# Fitting an antibody to the Pam3 plug protein gp18

A cysteine, set in a loop between an asparagine and an isoleucine, marks this site on the gp18 domain-containing protein of the cyanophage Pam3 baseplate plug. The binder is an antibody Fv. All structures here are computed, and each effect on binding reflects how a model judges the interface, with nothing measured.

Target: MQEISLSPSLSQKVYVSLGGQNCAIKLHQRSTGFYIDLYVDDAAIMQGVLCLNCIYLVRYKYLGFKGDLIFVDTKGDADPVYDEIGTRFKLYYASSDEVGR

Starting design: VH: QVQLVQSGAEVKKPGASVKVSCRASGYTNVFNPYSWVRQAPGQGLEWMGWILDFFGITDYSQKLQGRVTMTTDTSTNTVYMELRTLQSDDTAVYYCARSDNEEYDPGTFKRFDVWGQGTTVTVSS VL: DVVMTQSPLSLPVTLGQPASISCRSSQSLKDKYTYSTVNWFQQGPGQSPRRLIYKTSNRESGVPDRFSGSGSGTDFTLKISRVEAEDVGVYYCMQHTENPRTFGGGTKVEIK

The predicted pose of the binder on its target:
Amino acid sequence: MQEISLSPSLSQKVYVSLGGQNCAIKLHQRSTGFYIDLYVDDAAIMQGVLCLNCIYLVRYKYLGFKGDLIFVDTKGDADPVYDEIGTRFKLYYASSDEVGR
Amino acid sequence: QVQLVQSGAEVKKPGASVKVSCRASGYTNVFNPYSWVRQAPGQGLEWMGWILDFFGITDYSQKLQGRVTMTTDTSTNTVYMELRTLQSDDTAVYYCARSDNEEYDPGTFKRFDVWGQGTTVTVSS
Amino acid sequence: DVVMTQSPLSLPVTLGQPASISCRSSQSLKDKYTYSTVNWFQQGPGQSPRRLIYKTSNRESGVPDRFSGSGSGTDFTLKISRVEAEDVGVYYCMQHTENPRTFGGGTKVEIK
Repeated sequence: MQEISLSPSLSQKVYVSLGGQNCAIKLHQRSTGFYIDLYVDDAAIMQGVLCLNCIYLVRYKYLGFKGDLIFVDTKGDADPVYDEIGTRFKLYYASSDEVGR
Repeated sequence: QVQLVQSGAEVKKPGASVKVSCRASGYTNVFNPYSWVRQAPGQGLEWMGWILDFFGITDYSQKLQGRVTMTTDTSTNTVYMELRTLQSDDTAVYYCARSDNEEYDPGTFKRFDVWGQGTTVTVSS
Repeated sequence: DVVMTQSPLSLPVTLGQPASISCRSSQSLKDKYTYSTVNWFQQGPGQSPRRLIYKTSNRESGVPDRFSGSGSGTDFTLKISRVEAEDVGVYYCMQHTENPRTFGGGTKVEIK
């Protein structure tokens, strides 16, 4: 598994290579929760997905992403919040073998 | 459905150690944390700590002062809790528990927890 | 550590009557972004605990709608609108905003 380095911020965009895929990840805090957009080679895989603790973010093979993403609360079982992103709430990439799809 | 099956009752002398196992059956993702909770006779619930299965990331109650270690064996879907330097007030039922999730509708999740049956540890001189 | 104080410690109730259990935290619990951090558990005689309420007000799957949770900040409440015989047992609140996670001392619900 690969940790994706993030900063505590209301909004951010990171570029990262995940399983040979050139990814852009956009994160943003709304009043209703913390949200993620995922792009591979500038094509959207998913947009406006609510981040929940320990729930895979892509979830569906038909979206064409190799592997999956997951937020993990390292201090409890709360859903991600912007002010502790990267320190308490960490984002991981799991390969296709690691997720089993 | 995930089920948690714990190892059997233990009788120990003060100063010994105990290692309780908790085996998960059923499908779950690798990131589900396990918690250990104990209950002394006639007492309430006491959180001991938790472990993130795949990473071996742990956090323990400070009351236990480095006497507790939690580990995983992913090849057997088993979590272990070891409590060292046992004292008589460590006599308790020890539970493992985990939170899990079920997708009820597309993109909509319900949370639920699963508890092991409990393991009685008796520390007597 | 966050201290959770439950009251009452003992709650004898007549069947069909409402019951209310209070839990107060020693510090304000974070809930600004729609996540409330108090769970409620029930432990029947000789049984493992089970979760009834998560995130302050959400009922666990299979929990009857006579159970409800509410609260924010430092004050949290579990209500049973009409107590049934199967509701006997000890009820615990727990904060899970930060580690160590901490339980309240418990409230024993009995049918009088």

Binder residues are marked HC (heavy chain) or LC (light chain); unmarked residues belong to the target. Numbering runs sequentially along each chain, without an antibody scheme. Each mutant is made from the running best and compared with it, and only improvements are carried forward.

## 1. HC D59S

HC Asp59, in CDR-H2, has no steady target contact. After D59S, how well does the antibody bind?

Prediction: Probably about as well as before. Serine makes no contact either, so the lost charge seems unimportant.

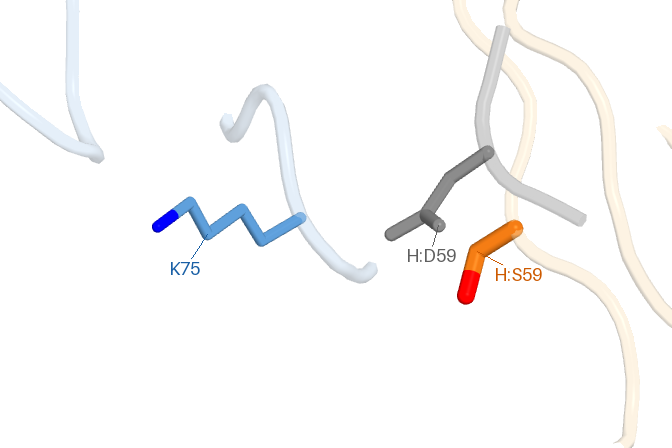
HC D59S near Lys75, with the old side chain gray, the new one orange and the target blue. Dashes in these pictures mark polar contacts in a single prediction; a bond that most other predictions lack is treated as absent in the text.

## 2. HC N101Y

HC Asn101, in CDR-H3, rests against Ile55. Imagine a mutant differing only by N101Y. How would its affinity compare?

Prediction: Higher, making this the running best. Tyrosine keeps the Ile55 contact and HC Phe109 gains Leu52, although HC Asn29 loses its hydrogen bond to the Cys54 backbone. A ring plausibly covers this hydrophobic patch better than a small amide.

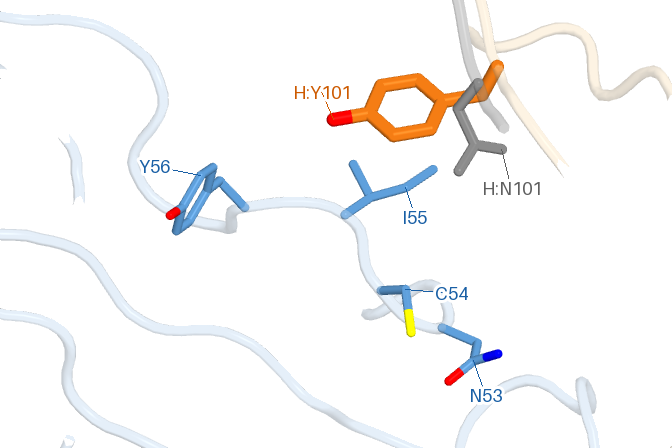
HC N101Y with Asn53, Cys54, Ile55 and Tyr56.

## 3. LC T37Q

LC Thr37, in CDR-L1, makes no lasting contact. What is the net effect of T37Q on binding?

Prediction: No net effect. LC Tyr35 picks up Val81, but the glutamine itself finds no partner.

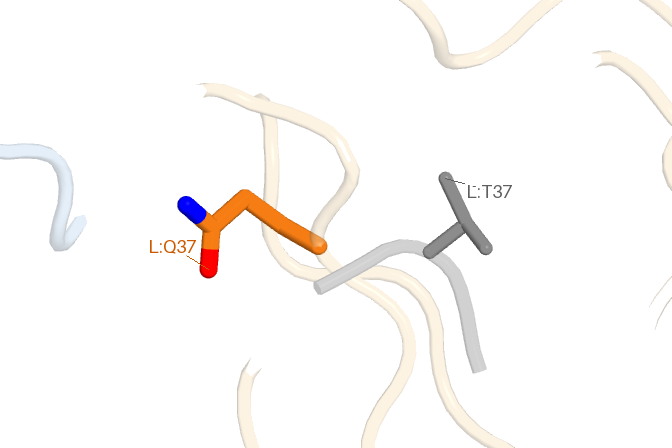
LC T37Q, with no target residue close enough to draw.

## 4. HC L52P

HC Leu52, in CDR-H2, grazes Val72 and Asp73. Would L52P make the binder better?

Prediction: Probably not; it looks worse. Proline loses both contacts, the pose shifts, and HC Arg111 gives up its salt bridge with Asp79. Proline's constrained backbone may disturb the loop.

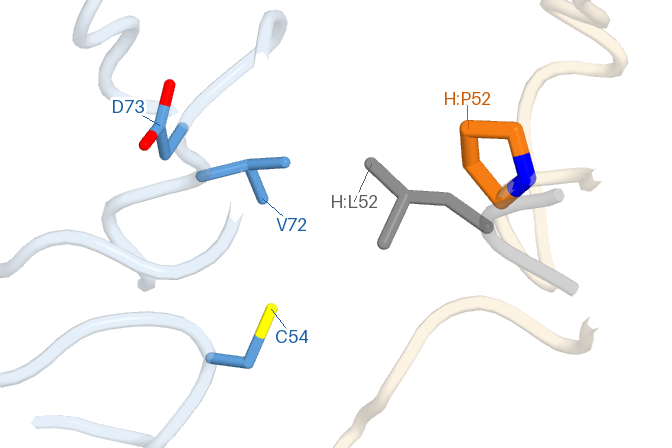
HC L52P with Cys54, Val72 and Asp73.

## 5. HC E103W

HC Glu103, in CDR-H3, forms a salt bridge with Arg59 and both hydrogen-bonds to and leans on Tyr60. How well does the E103W mutant bind?

Prediction: Probably less well. Tryptophan lies against Arg59 but keeps neither polar interaction, suggesting that bulk cannot replace the carboxylate.

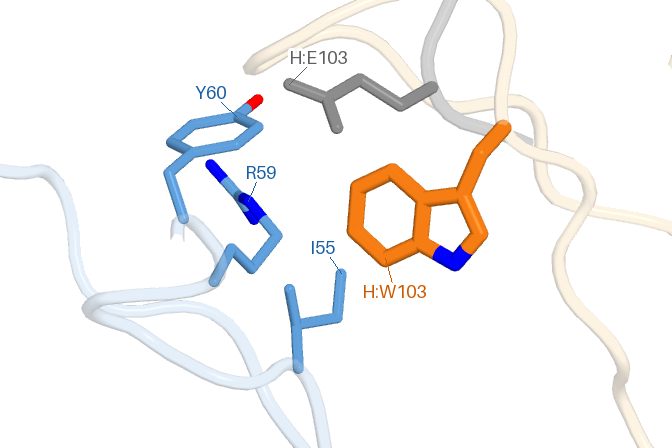
HC E103W with Ile55, Arg59 and Tyr60.

## 6. HC E103K

Suppose the same glutamate, paired with Arg59 and Tyr60, becomes lysine. How would affinity compare?

Prediction: Lower than the running best. Lysine holds no steady contact, and its positive charge would be ill suited to Arg59. Both substitutions point to a preference for an acid here.

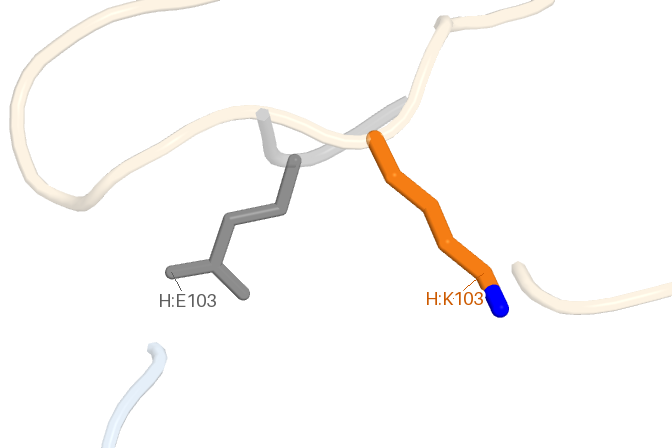
HC E103K, with the old binder laid onto the new pose and no target residue close enough to draw.

## 7. HC F31V

HC Phe31, in CDR-H1, sits against Met1, Tyr56 and Ile70. What is the net effect of F31V?

Prediction: A net gain in binding, and the new running best. Valine meets Cys54, Ile70 and Val72 in a shifted pose, where HC Pro33 reaches Asp77 and HC Ile57 reaches Thr74. A smaller hydrophobic group may let neighboring loops settle closer.

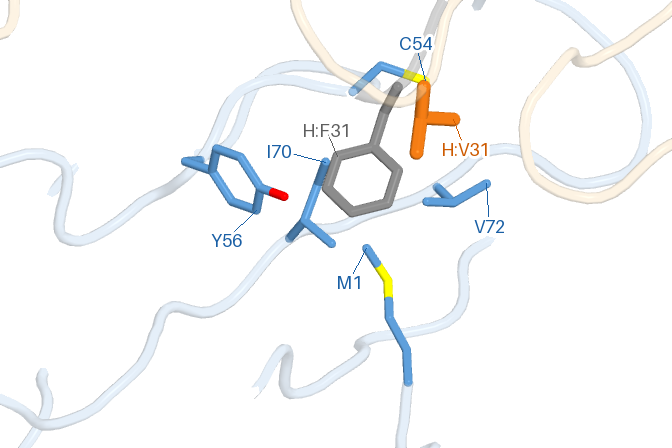
HC F31V with Met1, Cys54, Tyr56, Ile70 and Val72.

## 8. HC P33K

HC Pro33, in CDR-H1, lies against Asp77. Would P33K improve the binder?

Prediction: Probably not; it looks far worse. Yet lysine forms a salt bridge with Asp77 and a hydrogen bond to the Gly76 backbone, while HC Trp50 loses Gly76. The contacts hardly explain so large a drop; proline's compact, rigid shape may matter.

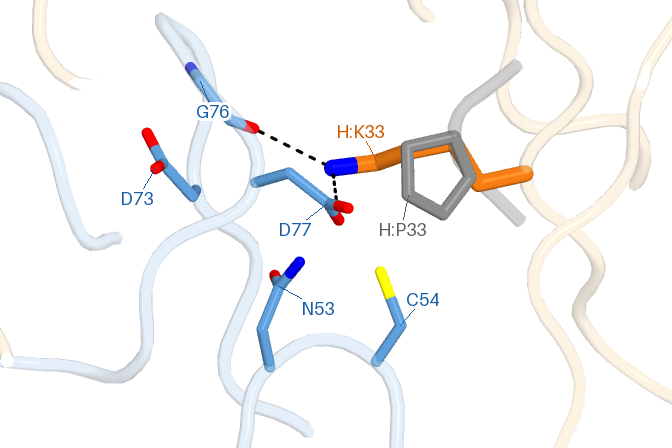
HC P33K with Cys54, Asp73, Gly76 and Asp77.

## 9. LC N99W

LC Asn99, in CDR-L3, only brushes Lys75. After N99W, how well does the antibody bind?

Prediction: Probably about as well as before. Tryptophan finds no steady contact, so its extra surface apparently goes unused.

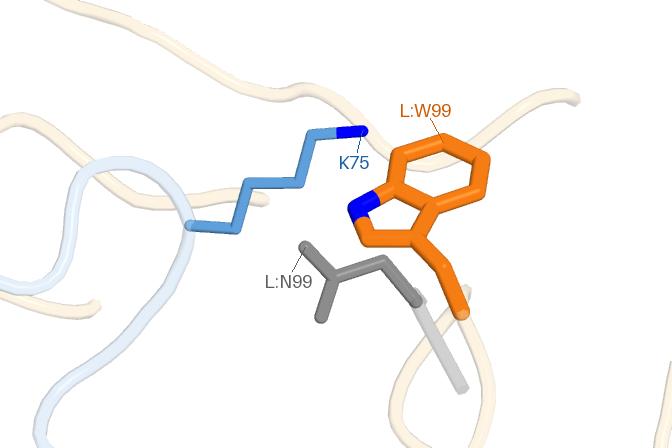
LC N99W near Lys75.

## 10. LC T37Q/H96S

Neither LC Thr37 nor LC His96, in CDR-L3, holds a steady contact in the running best. How would affinity compare with T37Q/H96S?

Prediction: Higher, and both substitutions are kept. LC Gln37 grazes Ala78, LC Ser96 grazes Arg88, and HC Tyr101 gains Asp79. T37Q alone looks neutral in mutant 3, hinting at H96S or the pairing, but that comparison uses an earlier background.

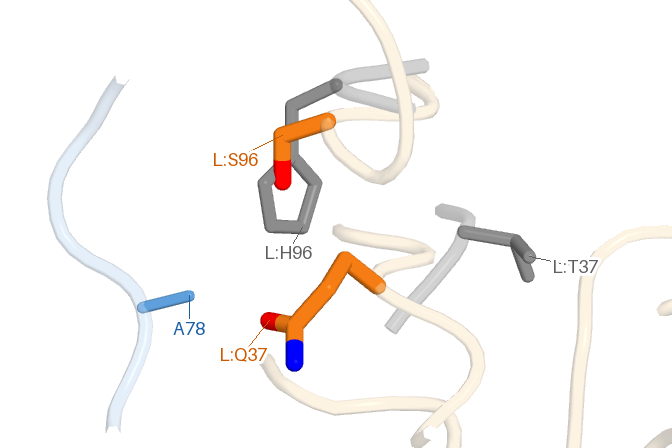
LC T37Q/H96S near Ala78.

## 11. HC S99T/F109Y and LC Y35E

In CDR-H3, HC Ser99 hydrogen-bonds to Asp77, and HC Phe109 covers Leu52, Ile55 and Arg59. LC Tyr35 has no steady partner. What is the net effect of these substitutions?

Prediction: A large net loss in binding. HC Tyr109 keeps its contacts and adds a hydrogen bond to Arg59, but HC Thr99 loses Asp77, LC Glu35 finds no partner and the pose shifts. No single substitution can be blamed.

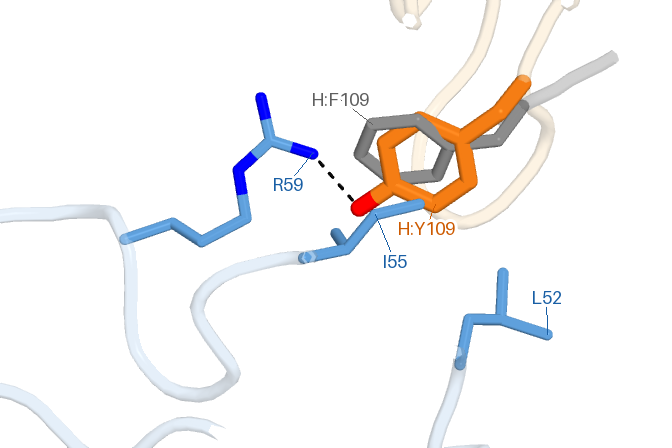
HC F109Y with Leu52, Ile55 and Arg59.

## 12. LC T97Y

LC Thr97, in CDR-L3, hydrogen-bonds to Arg88 through its backbone. Would T97Y make the binder better?

Prediction: Probably not; it looks unchanged. Tyrosine merely skims Arg88, so that bond seems dispensable or offset.

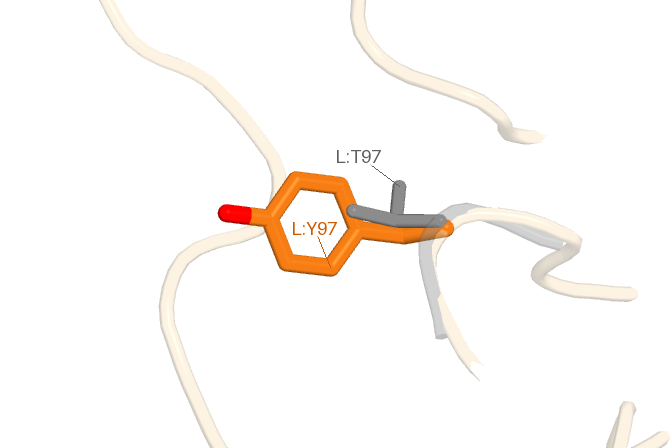
LC T97Y, with no target residue close enough to draw.

## 13. HC F54L/F109R

HC Phe54, in CDR-H2, touches Met1, while HC Phe109 spans Leu52, Ile55 and Arg59. How well does the F54L/F109R mutant bind?

Prediction: Probably less well. The pose shifts, with leucine still on Met1. Arginine retains only Ile55 and brings positive charge near Arg59. Repulsion is a plausible cause, though this mutant alone cannot separate the substitutions.

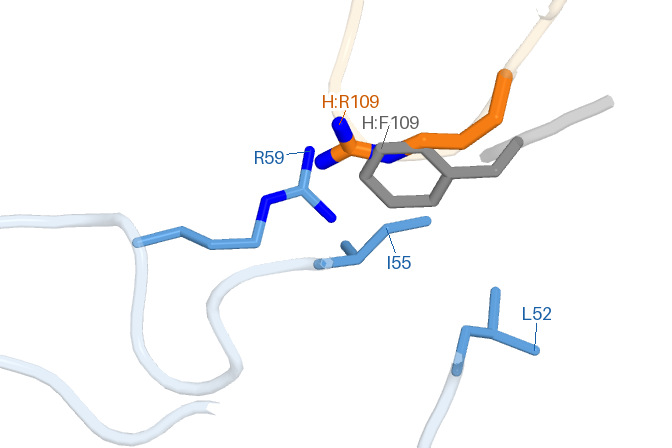
HC F109R with Leu52, Ile55 and Arg59.

## 14. HC Y101H/F109I

HC Tyr101 contacts Leu52 and Ile55 and hydrogen-bonds to Asp79, while HC Phe109 rests on Leu52, Ile55 and Arg59. With Y101H/F109I, how would affinity compare?

Prediction: Roughly unchanged. The pose shifts, and both new residues touch only Ile55. Covering that isoleucine may matter more than the surrounding contacts.

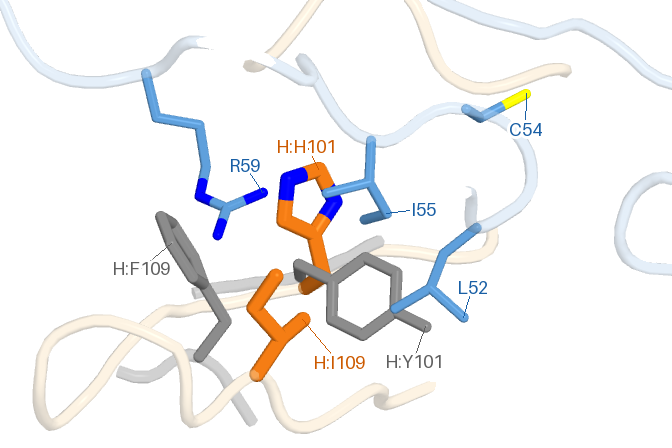
HC Y101H/F109I with Leu52, Cys54, Ile55 and Arg59, the old binder laid onto the new pose.

## 15. HC F54L

HC Phe54 lies on Met1. What is the net effect of F54L alone?

Prediction: No net effect on binding. Leucine keeps Met1 in a shifted pose, so the ring seems unnecessary. This points to F109R as the likely cause of the loss in mutant 13.

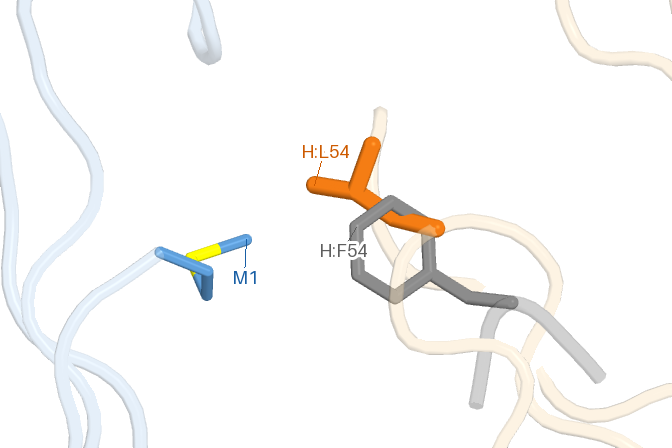
HC F54L beside Met1.

## 16. HC I57V/F109Y/R111A

HC Ile57 touches Thr74, and HC Phe109 covers Leu52, Ile55 and Arg59. HC Arg111, in CDR-H3, holds Asp77 by a salt bridge and a hydrogen bond to its backbone. Would I57V/F109Y/R111A improve the binder?

Prediction: Probably not; it looks far worse. The pose shifts. Valine keeps Thr74, tyrosine hydrogen-bonds to Arg59 but leaves Leu52, and alanine loses Asp77. Removing the arginine may be costly, but F109Y, shared with mutant 11, is also suspect.

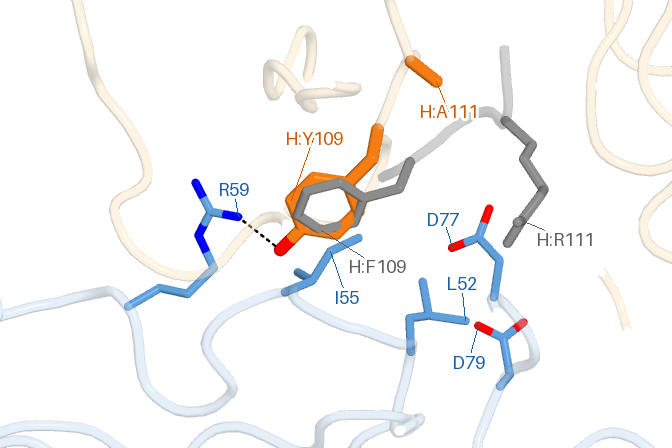
HC F109Y/R111A with Leu52, Ile55, Arg59, Asp77 and Asp79.

## 17. HC R111K

HC Arg111 engages both the side chain and backbone of Asp77. After R111K, how well does the antibody bind?

Prediction: Probably about as well as before. Lysine drops the salt bridge but keeps the bond to the backbone. A long, positive hydrogen-bond donor may be enough.

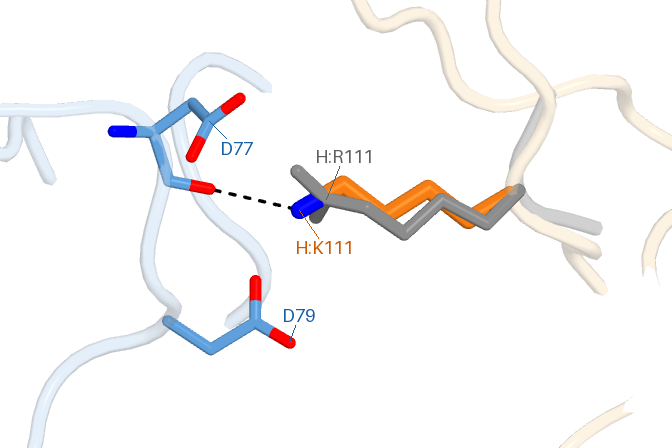
HC R111K with Asp77 and Asp79.

## 18. HC V30G/F54S and LC T97Q

HC Val30, in CDR-H1, touches Met1 and Tyr56, HC Phe54 touches Met1, and the LC Thr97 backbone bonds to Arg88. How would affinity compare with all three replaced?

Prediction: Higher, and all are kept. Glycine makes no steady contact, serine just grazes Met1, and glutamine preserves the Arg88 bond. The pose shifts, bringing HC Val31 onto Tyr56 and Ile70, and HC Pro33 onto Cys54. Less bulk near Met1 may ease the fit, but no substitution earns individual credit.

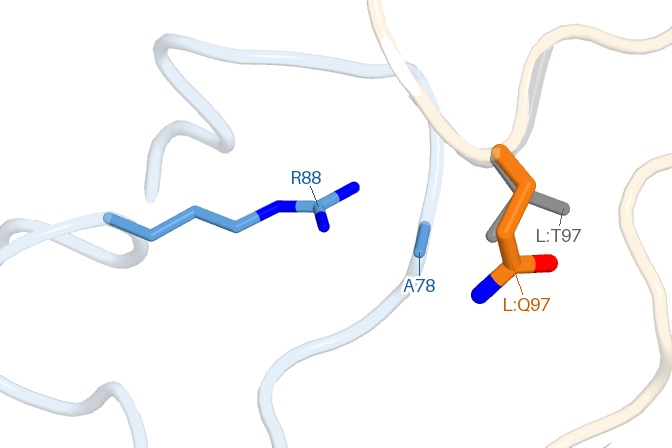
LC T97Q with Ala78 and Arg88, the old binder laid onto the new pose.

## The overall best

Mutant 18 carries HC V30G/F31V/F54S/N101Y and LC T37Q/H96S/T97Q. It is predicted to bind far better than the starting design, with a confidently modelled interface.

Final design: VH: QVQLVQSGAEVKKPGASVKVSCRASGYTNGVNPYSWVRQAPGQGLEWMGWILDSFGITDYSQKLQGRVTMTTDTSTNTVYMELRTLQSDDTAVYYCARSDYEEYDPGTFKRFDVWGQGTTVTVSS VL: DVVMTQSPLSLPVTLGQPASISCRSSQSLKDKYTYSQVNWFQQGPGQSPRRLIYKTSNRESGVPDRFSGSGSGTDFTLKISRVEAEDVGVYYCMQSQENPRTFGGGTKVEIK

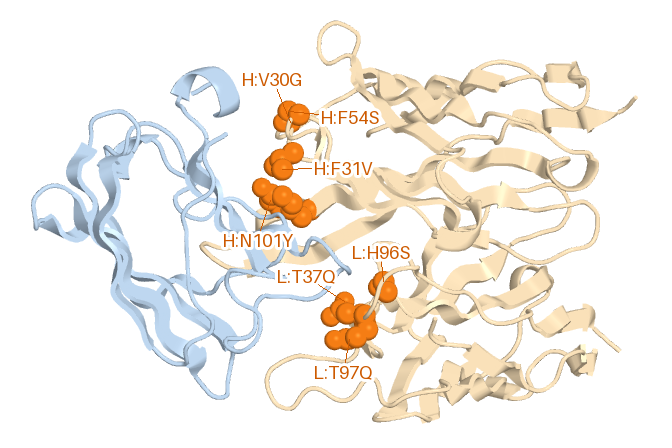
The final complex, with the target pale blue, the binder pale orange and side chains that differ from the start as orange spheres.

## What this target wants

The predictions favor hydrophobic cover for Ile55, supplied by tyrosine at HC 101 and phenylalanine at HC 109, with a histidine and isoleucine pair tolerated. Near Cys54, Tyr56 and Ile70 they favor compact residues: valine at HC 31 and proline at HC 33. In the final model, HC Leu52 meets Val72, and HC Phe55 covers Met1, Ile70 and Tyr92.

They also favor complementary charge: glutamate at HC 103 for Arg59 and Tyr60, and arginine or lysine at HC 111 near Asp77 and Asp79. LC Lys55 pairs with Asp79, LC Glu98 pairs with Arg88, and LC Tyr33 lies on Val81 and Tyr82, though none of these is varied. CDR-L3 adds backbone hydrogen bonds, and serine at LC 96 with glutamine at LC 37 is a favored combination.

The predictions argue against positive charge facing Arg59, tryptophan at HC 103, proline at HC 52 and lysine at HC 33. Tyrosine at HC 109 and alanine at HC 111 deserve caution, although neither is tested alone. A new salt bridge or hydrogen bond is no guarantee of better predicted binding.